# Reshaping a minibinder against a Streptomyces GAF domain-containing protein

The starting design is a helical minibinder of 90 residues. It lays its second helix across an arginine-rich surface of the target, a GAF domain-containing protein from Streptomyces, while its third helix touches the edge of the site.

Target sequence: MRLLGRSGDGAAAEDFGFLGLLLAGDRDIAGFVERTIGQVVAYDERRGTDLLRTLDAYFTCGMSPARTKDELHVHVNTVAQRLERVGRLLGEDWQSPARALEIQLALRLHRLSAPPRH

Starting binder: SMSLKEILELAEEYLEKAKEALKNPEKYKLYEIDDPIDQLHYELFKFEEEKEEEELSEEEKELIKEIESIIAEMRKIAKKFKAIKAAKAQ

Here is the predicted structure of the unmutated complex.
Amino acid sequence: MRLLGRSGDGAAAEDFGFLGLLLAGDRDIAGFVERTIGQVVAYDERRGTDLLRTLDAYFTCGMSPARTKDELHVHVNTVAQRLERVGRLLGEDWQSPARALEIQLALRLHRLSAPPRH
Amino acid sequence: SMSLKEILELAEEYLEKAKEALKNPEKYKLYEIDDPIDQLHYELFKFEEEKEEEELSEEEKELIKEIESIIAEMRKIAKKFKAIKAAKAQ
Repeated sequence: MRLLGRSGDGAAAEDFGFLGLLLAGDRDIAGFVERTIGQVVAYDERRGTDLLRTLDAYFTCGMSPARTKDELHVHVNTVAQRLERVGRLLGEDWQSPARALEIQLALRLHRLSAPPRH
Repeated sequence: SMSLKEILELAEEYLEKAKEALKNPEKYKLYEIDDPIDQLHYELFKFEEEKEEEELSEEEKELIKEIESIIAEMRKIAKKFKAIKAAKAQ
């Protein structure tokens, strides 16, 4: 498999998401998490919302809004509106296979570094 | 998108409904409190999106503070409602 999705020298580490993190000499995990989900984390902190929790449940529920609403005990329209905000914050391609993998890894890394909240 | 004054009016209406749910918990579900909270956040998000890089006026900051205060009160009601429902289920 090609490590680069396109030809050219000097491709930035950010062009390759998680693979860029692995190939970079300084393995900036915190930077990866910030670039990948930082806007959602910041929004939740500013507003006291649950977008990040909803995003995590969405992936855990197999990207099914119907199962996500059951897990979170909210209306499915609420899930849709939360995910719309996620898309505005992360980019409209956030559900593509490559982006989804990066986001799921960032969510896991973020969860391991964050104190418990209830 | 809704203006901040319209969002505040909606928040006041939703707070009144949340208080009614707390008084009559057997008639309501938790999402009838939580979903309106999410709707208020959604409207605030759309307002911010339309503001883009413009700074908020002092009036706008005060309106957002009022809306956030109502949301905080609704969250307290939701917590009480959830506790009442859990106690009755035992």

Along the binder's second helix, Asp35 meets a target loop at His75, Tyr42 and Phe45 rest against target helices, and several acidic side chains pair with target arginines. Every structure and binding effect here is a prediction, however plausible, and none has been measured.

Each design makes a pair of replacements in the binder and is compared with the parent sequence, the best one so far.

## The acidic and aromatic face

What does Asp38Gly/Glu68Ile do? Asp38 lies against the target's Thr78 and forms salt bridges with its Arg82 and Arg85, while Glu68 pairs with its Arg47. Predicted binding is greatly reduced, and no reliable complex emerges. Neither new residue can balance an arginine's charge, and glycine may also loosen the helix.

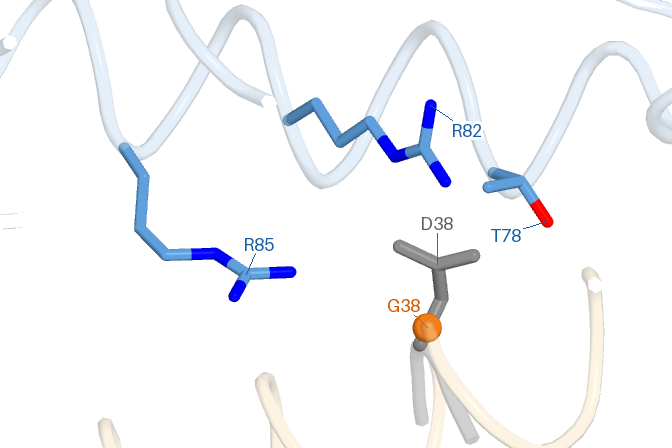
Asp38Gly beside target Thr78, Arg82 and Arg85, with the old side chain gray, the new residue orange and the target's residues blue. Only one of the repeated predictions is pictured each time, with dashes for its possible hydrogen bonds; the text goes by what most predictions agree on, which may be fewer bonds.

How does Asp35Thr/Tyr42Ile fare? Asp35 hydrogen-bonds to the target's His75 backbone and Thr78. Tyr42 covers the target's Gln81, Glu84 and Arg85, hydrogen-bonding to Glu84. Predicted binding is sharply reduced, leaving the binder's placement uncertain. Threonine lacks the carboxylate and isoleucine the ring and hydroxyl, so either loss could be responsible.

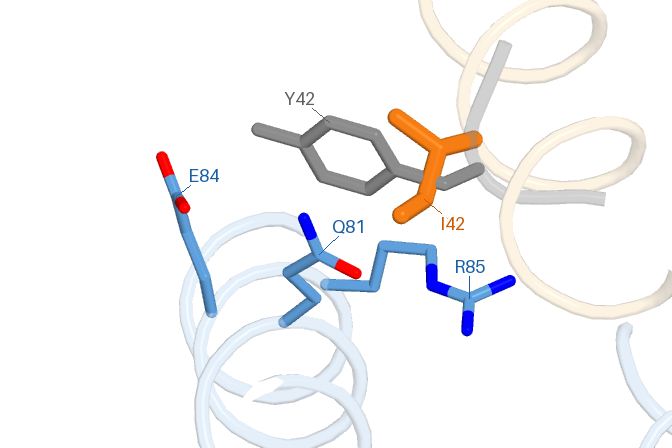
Tyr42Ile with target Gln81, Glu84 and Arg85.

What about Phe45Ser/Glu48Tyr? Phe45 nestles among the target's Tyr43, Arg85, Arg88 and Leu89, and Glu48 bridges to its Arg46 and Arg47. This design has much reduced predicted binding and no dependable docking position. Serine probably leaves the ring's space unfilled, while tyrosine gives up a charge pairing.

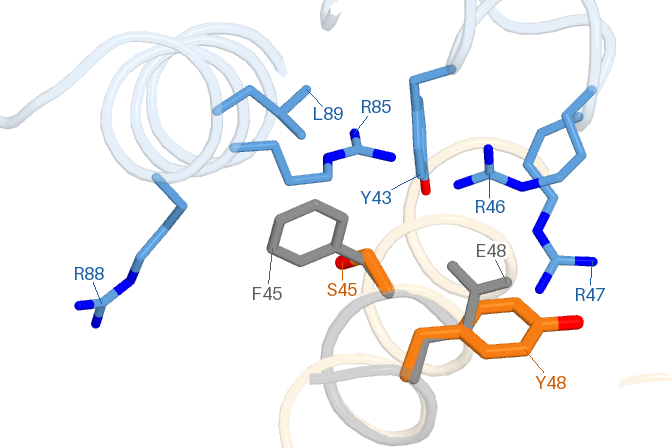
Phe45Ser/Glu48Tyr laid onto the parent's pose, with target Tyr43, Arg46, Arg47, Arg85, Arg88 and Leu89.

What happens when charges are reversed, in Glu48Lys/Glu49Arg? Glu48 pairs with the target's Arg46 and Arg47, and Glu49 with its Arg88. Predicted binding is heavily reduced, and the model cannot place the binder convincingly. Positive side chains facing arginines would be expected to turn attraction into repulsion.

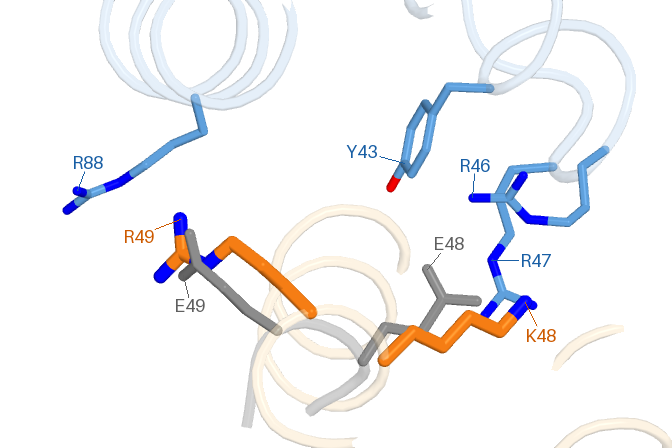
Glu48Lys/Glu49Arg laid onto the parent's pose, with target Tyr43, Arg46, Arg47 and Arg88.

How does the interface respond to Tyr42Met/Phe45Trp? Both original rings lean on the target helix around Arg85, and Phe45 also reaches the target's Tyr43. Predicted binding is greatly reduced, with no trustworthy arrangement of the chains. Methionine cannot reproduce the tyrosine's hydrogen bond, and tryptophan may be too bulky.

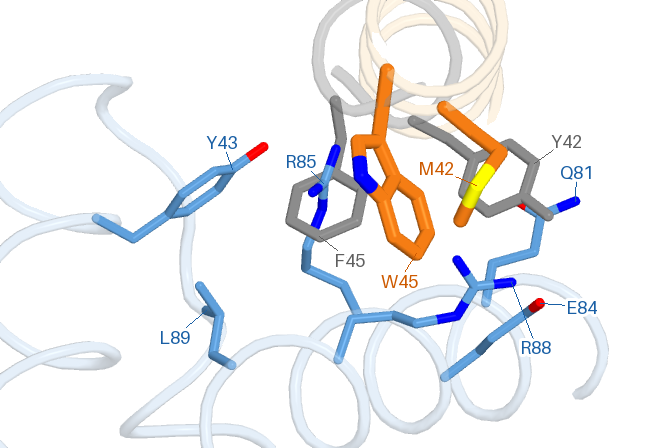
Tyr42Met/Phe45Trp with target Tyr43, Gln81, Glu84, Arg85, Arg88 and Leu89.

## Along the target's loops

What follows from Asp35Ala/His41Asp? Asp35 holds the target's His75 and Thr78, while His41 rests on its Arg47 and Thr49. Predicted binding is reduced. Ala35 makes no lasting contact, and Asp41 touches only target Thr49. The binder's Leu44 now meets target Arg47, but its Asp38 loses target Arg85 and its Gln39 loses a hydrogen bond to target Gln81. Releasing one end of the helix may disturb contacts farther along.

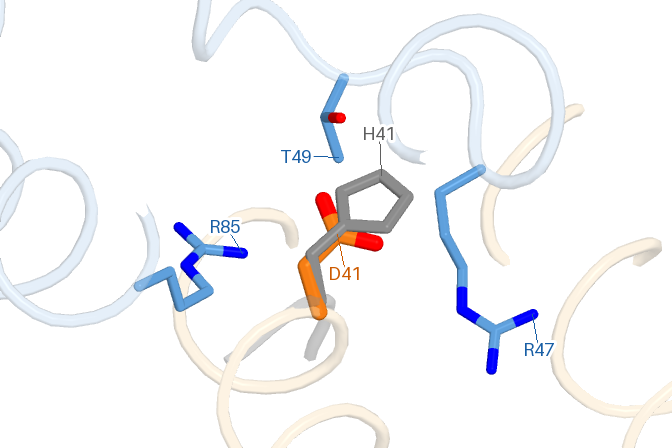
His41Asp with target Arg47, Thr49 and Arg85.

And Asp35Glu/Arg75Tyr? Asp35 bonds to the target's His75 and Thr78, and the binder's Arg75 to the backbone of target Gly48. Predicted binding is essentially unchanged, so the parent sequence stays. Glu35 keeps the His75 backbone bond but misses Thr78, and Tyr75 still bonds to Gly48. Preserving these backbone interactions may be enough here.

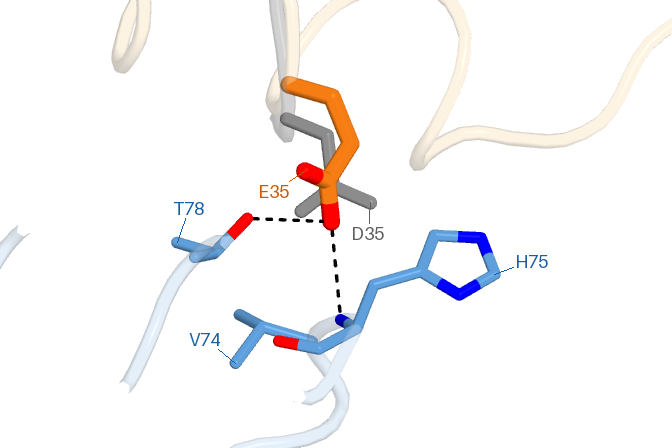
Asp35Glu with target Val74, His75 and Thr78.

What comes of Glu32Asp/Asp34Ile? Neither original residue, both in the second helix, has a persistent target contact. Predicted binding is improved, and this design becomes the parent sequence. Asp32 stays clear of the target, and Ile34 only grazes its Val74 and Arg82. Such light contact does not explain the gain.

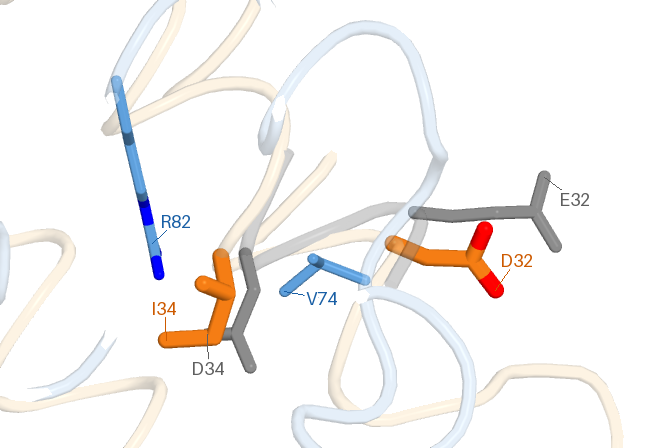
Glu32Asp/Asp34Ile with target Val74 and Arg82.

Where does Tyr31Phe/Arg75Gly lead? In the new parent, Tyr31 lies against the target's His73 and His75, and Arg75 bonds to the backbone of its Arg47 and Gly48. The design leaves predicted binding about unchanged and is set aside. Phe31 brushes target His73 and Val74, Gly75 loses contact, and the binder's Asp35 gives up a hydrogen bond to target His75. These peripheral interactions seem dispensable.

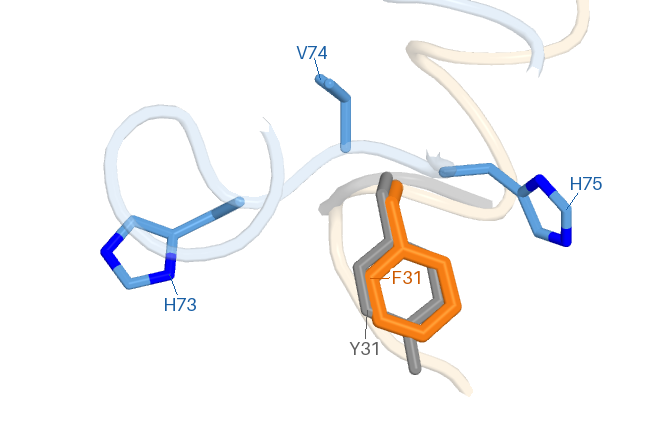
Tyr31Phe with target His73, Val74 and His75.

How about Tyr31His/Gln39Arg? Tyr31 sits by the target's His73 and His75, and Gln39 hydrogen-bonds to its Gln81. Predicted binding is effectively unchanged, and the parent is kept. His31 skims target His73 and Val74, Arg39 scarcely reaches Gln81, and Asp35 again loses a bond to His75. Positive charge appears tolerable at binder position 39, perhaps because it faces a neutral residue.

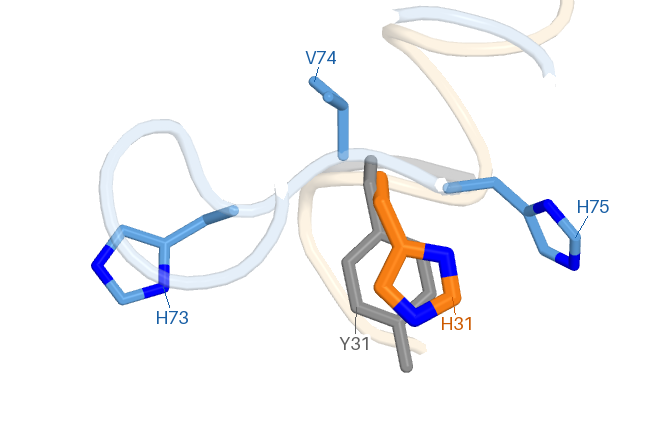
Tyr31His with target His73, Val74 and His75.

## Both ends of the contact helix

What is the effect of Asp35Glu/Glu48Gln? Asp35 fits against the target's Val74, His75 and Thr78, and Glu48 pairs with its Arg47. Predicted binding is strongly reduced. Glu35 keeps most of its contacts, but neutral Gln48 hardly meets Arg47. The binder's Phe45 slips off target Tyr43 and Leu89, and its Glu49 nears the like-charged target Glu84, although its Lys46 gains a salt bridge there. Since Glu35 was tolerated earlier, the lost charge at position 48 is the likelier cause.

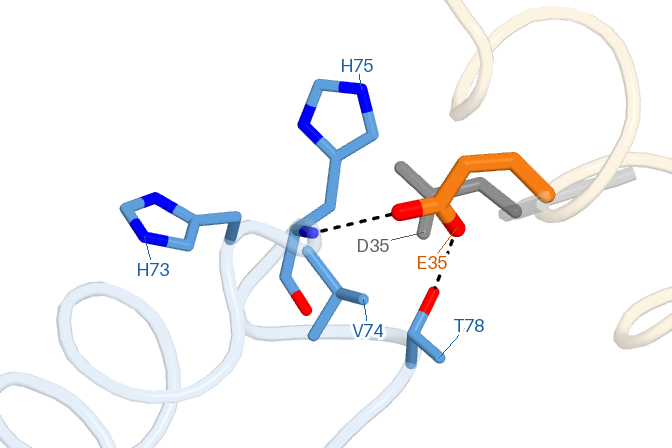
Asp35Glu with target His73, Val74, His75 and Thr78.

What does Asp38Gly/Glu48Phe bring? Asp38 bridges the target's Arg82 and Arg85, and Glu48 pairs with its Arg47. Predicted binding is far reduced, and no credible complex forms. A phenyl ring can stack on arginine, but here it apparently cannot make up for the missing acids.

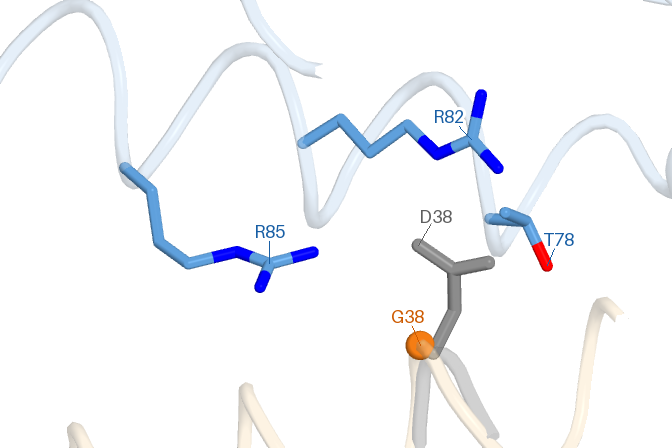
Asp38Gly laid onto the parent's pose, with target Thr78, Arg82 and Arg85.

What if rings replace neighboring acids, as in Glu48Phe/Glu49Tyr? These glutamates form salt bridges with the target's Arg47 and Arg88, respectively. The result is greatly reduced predicted binding, with the binder's position unresolved. This end of the site seems to need negative charge more than aromatic surface.

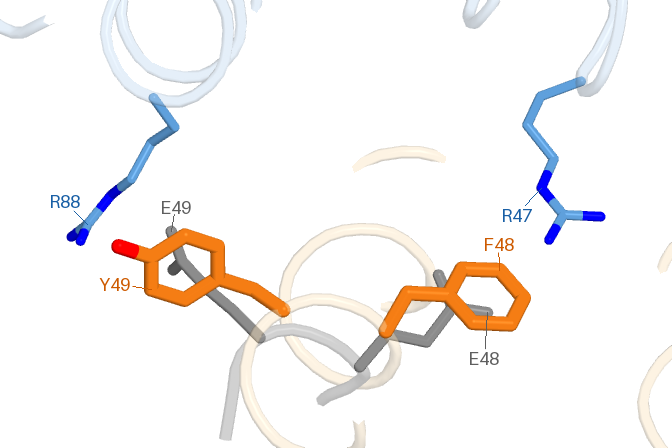
Glu48Phe/Glu49Tyr with target Arg47 and Arg88.

How does Asp35Thr/Phe45Asn compare? Asp35 grips the target's His75 loop and Thr78, and Phe45 fills the space among its Tyr43, Arg85, Arg88 and Leu89. Predicted binding is severely reduced, again without a reliable placement. Small, polar asparagine is probably a poor substitute for the ring, though the threonine could also be responsible.

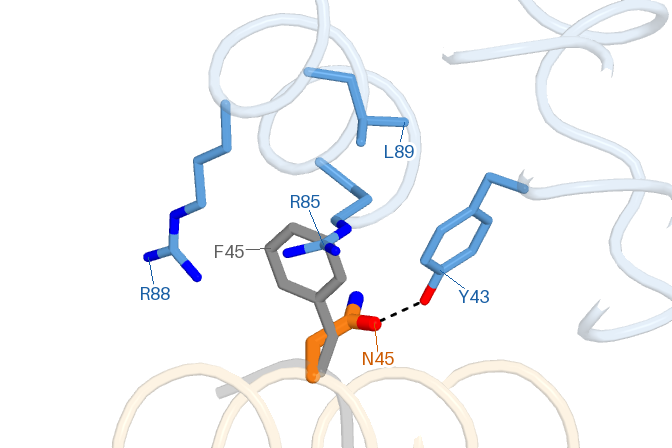
Phe45Asn with target Tyr43, Arg85, Arg88 and Leu89.

## Around the target's Tyr43 and Arg47

What does Phe45Tyr/Arg75Leu do? Phe45 occupies the hollow beside the target's Tyr43 and Arg85, while Arg75 bonds to the backbone of its Arg47 and Gly48. Predicted binding is roughly unchanged, and the parent stands. Tyr45 packs only against Arg85, and Leu75 loses contact. The binder's Lys46 gains a salt bridge to target Glu84, while its Tyr31, Asp35 and His41 shed contacts. A ring close to phenylalanine in size seems acceptable at position 45.

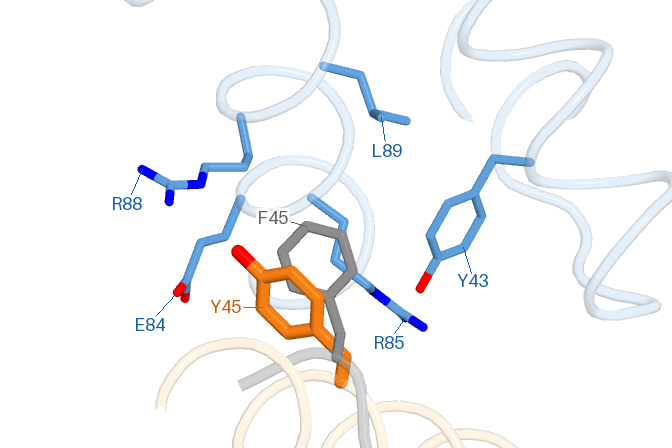
Phe45Tyr with target Tyr43, Glu84, Arg85, Arg88 and Leu89.

What happens with His41Asp/Glu68Pro? His41 rests on the target's Arg47 and Thr49, and Glu68, in the third helix, pairs with that same arginine. Predicted binding is greatly improved, making this the parent sequence. Asp41 forms salt bridges with target Arg47 and Arg85, hydrogen-bonds to Tyr43 and still touches Thr49. Pro68 makes no sustained contact, and the binder's Phe45 leaves target Leu89.

A carboxylate between arginines is an attractive explanation, yet Asp41 made none of these polar contacts alongside Ala35. It may need Asp35 to position the helix, or benefit when Glu68 stops competing for Arg47. Proline could also reshape the third helix, so neither replacement earns the credit alone.

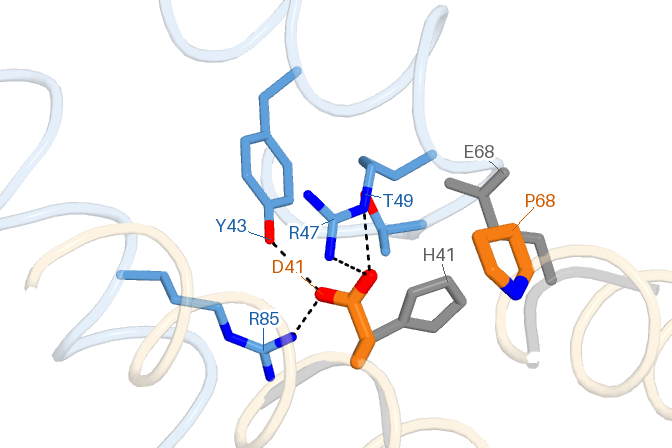
His41Asp/Glu68Pro with target Tyr43, Arg47, Thr49 and Arg85.

## The His75 loop and the rim

How does this parent take Asp35Asn/Gln39Val? Asp35 bonds to the target's His75 backbone and Thr78, while Gln39 now only brushes its Gln81. Predicted binding is much reduced. Asn35 keeps only the Thr78 bond, and Val39 remains a marginal contact. The binder's Asp41 loses its bonds to target Tyr43, Arg47 and Arg85, suggesting that the hold on His75 helps align the whole helix.

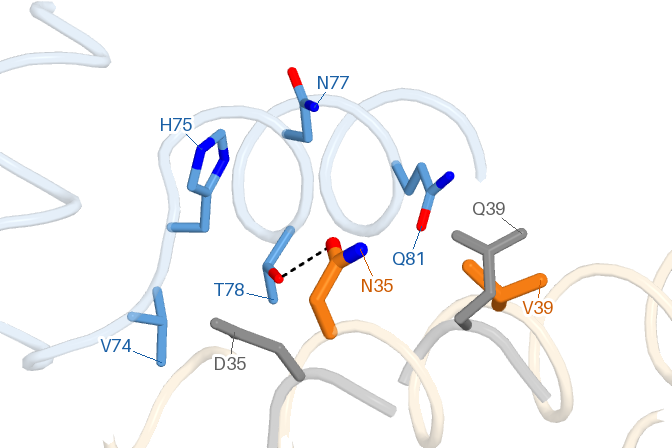
Asp35Asn/Gln39Val with target Val74, His75, Asn77, Thr78 and Gln81.

What about Asp35Val/Glu49Gln? Asp35 ties down the target's His75 and Thr78, and Glu49 pairs with its Arg88. Here predicted binding is sharply reduced. Val35 touches His75 without hydrogen bonding, and Gln49 only grazes Arg88. The binder's Asp41 also loses target Tyr43 and Arg85. Removing an acid from each end probably unsettles the middle.

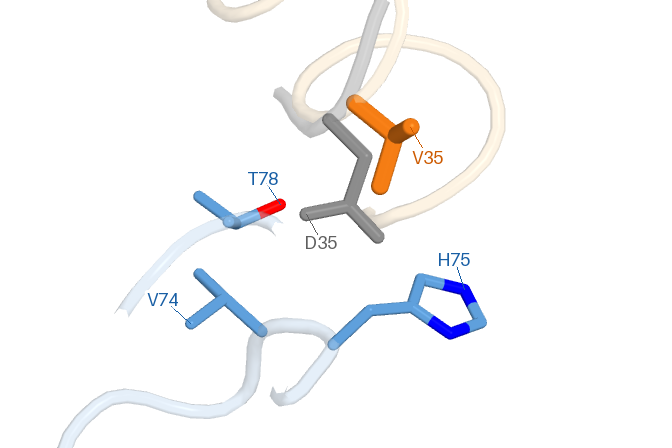
Asp35Val with target Val74, His75 and Thr78.

What results from Tyr31Ala/Arg75Met? Tyr31 leans on the target's His73, and Arg75 bonds to the backbone of its Arg47 and Gly48. Predicted binding is improved, and both replacements are carried forward. Ala31 lightly touches target His73 and Val74, Met75 rests on Gly48, and the binder's Asp38 adds packing against target Arg82. Removing positive charge near Arg47 might help, but other designs lacking Arg75 showed no gain, so the cause remains uncertain.

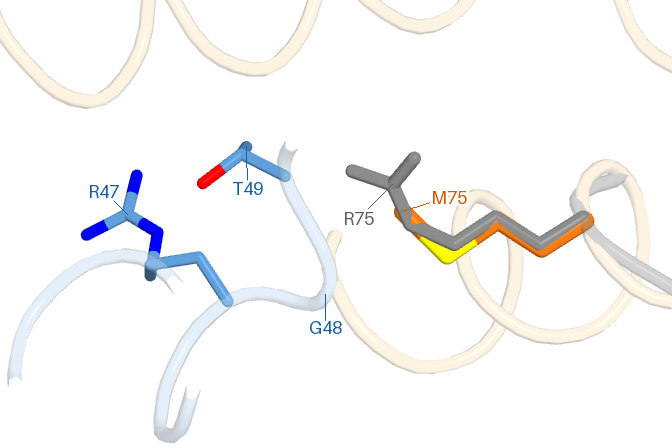
Arg75Met with target Arg47, Gly48 and Thr49.

## What the target asks of a binder

The best design overall carries Tyr31Ala/Glu32Asp/Asp34Ile/His41Asp/Glu68Pro/Arg75Met. Its interface is modelled with confidence, and its predicted binding is greatly improved over the start.

Final binder: SMSLKEILELAEEYLEKAKEALKNPEKYKLADIIDPIDQLDYELFKFEEEKEEEELSEEEKELIKEIPSIIAEMMKIAKKFKAIKAAKAQ

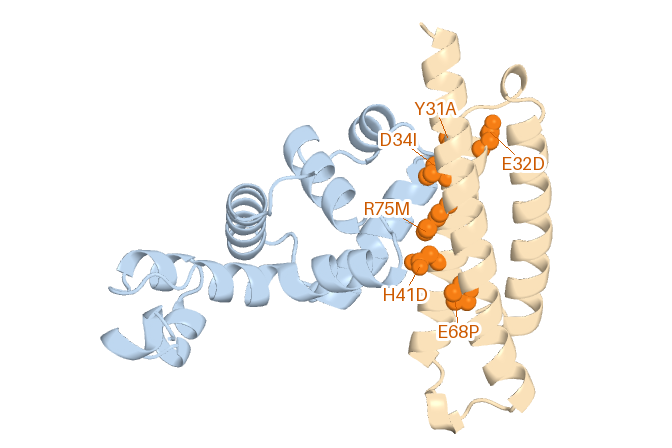
The whole final complex, with the target pale blue, the binder pale orange and side chains that differ from the start as orange spheres.

The predictions favor a helix that offers acids to the target's arginines: Asp38 to Arg82 and Arg85, Asp41 to Arg47 and Arg85, Glu48 to Arg47, and Glu49 to Arg88. They also favor a carboxylate at binder position 35, preferably aspartate, against the target's His75 backbone and Thr78. Among these acids, the binder's Tyr42 supplies a ring and a hydrogen bond to target Glu84, while position 45 suits phenylalanine or tolerates tyrosine. Binder positions 31 and 75 accept varied side chains.

Because replacements came in pairs, individual contributions remain inferences. Still, the predictions argue against neutralizing or reversing the acids at binder positions 35, 38, 48 and 49, removing the ring at 42, or putting a small polar residue or tryptophan at 45.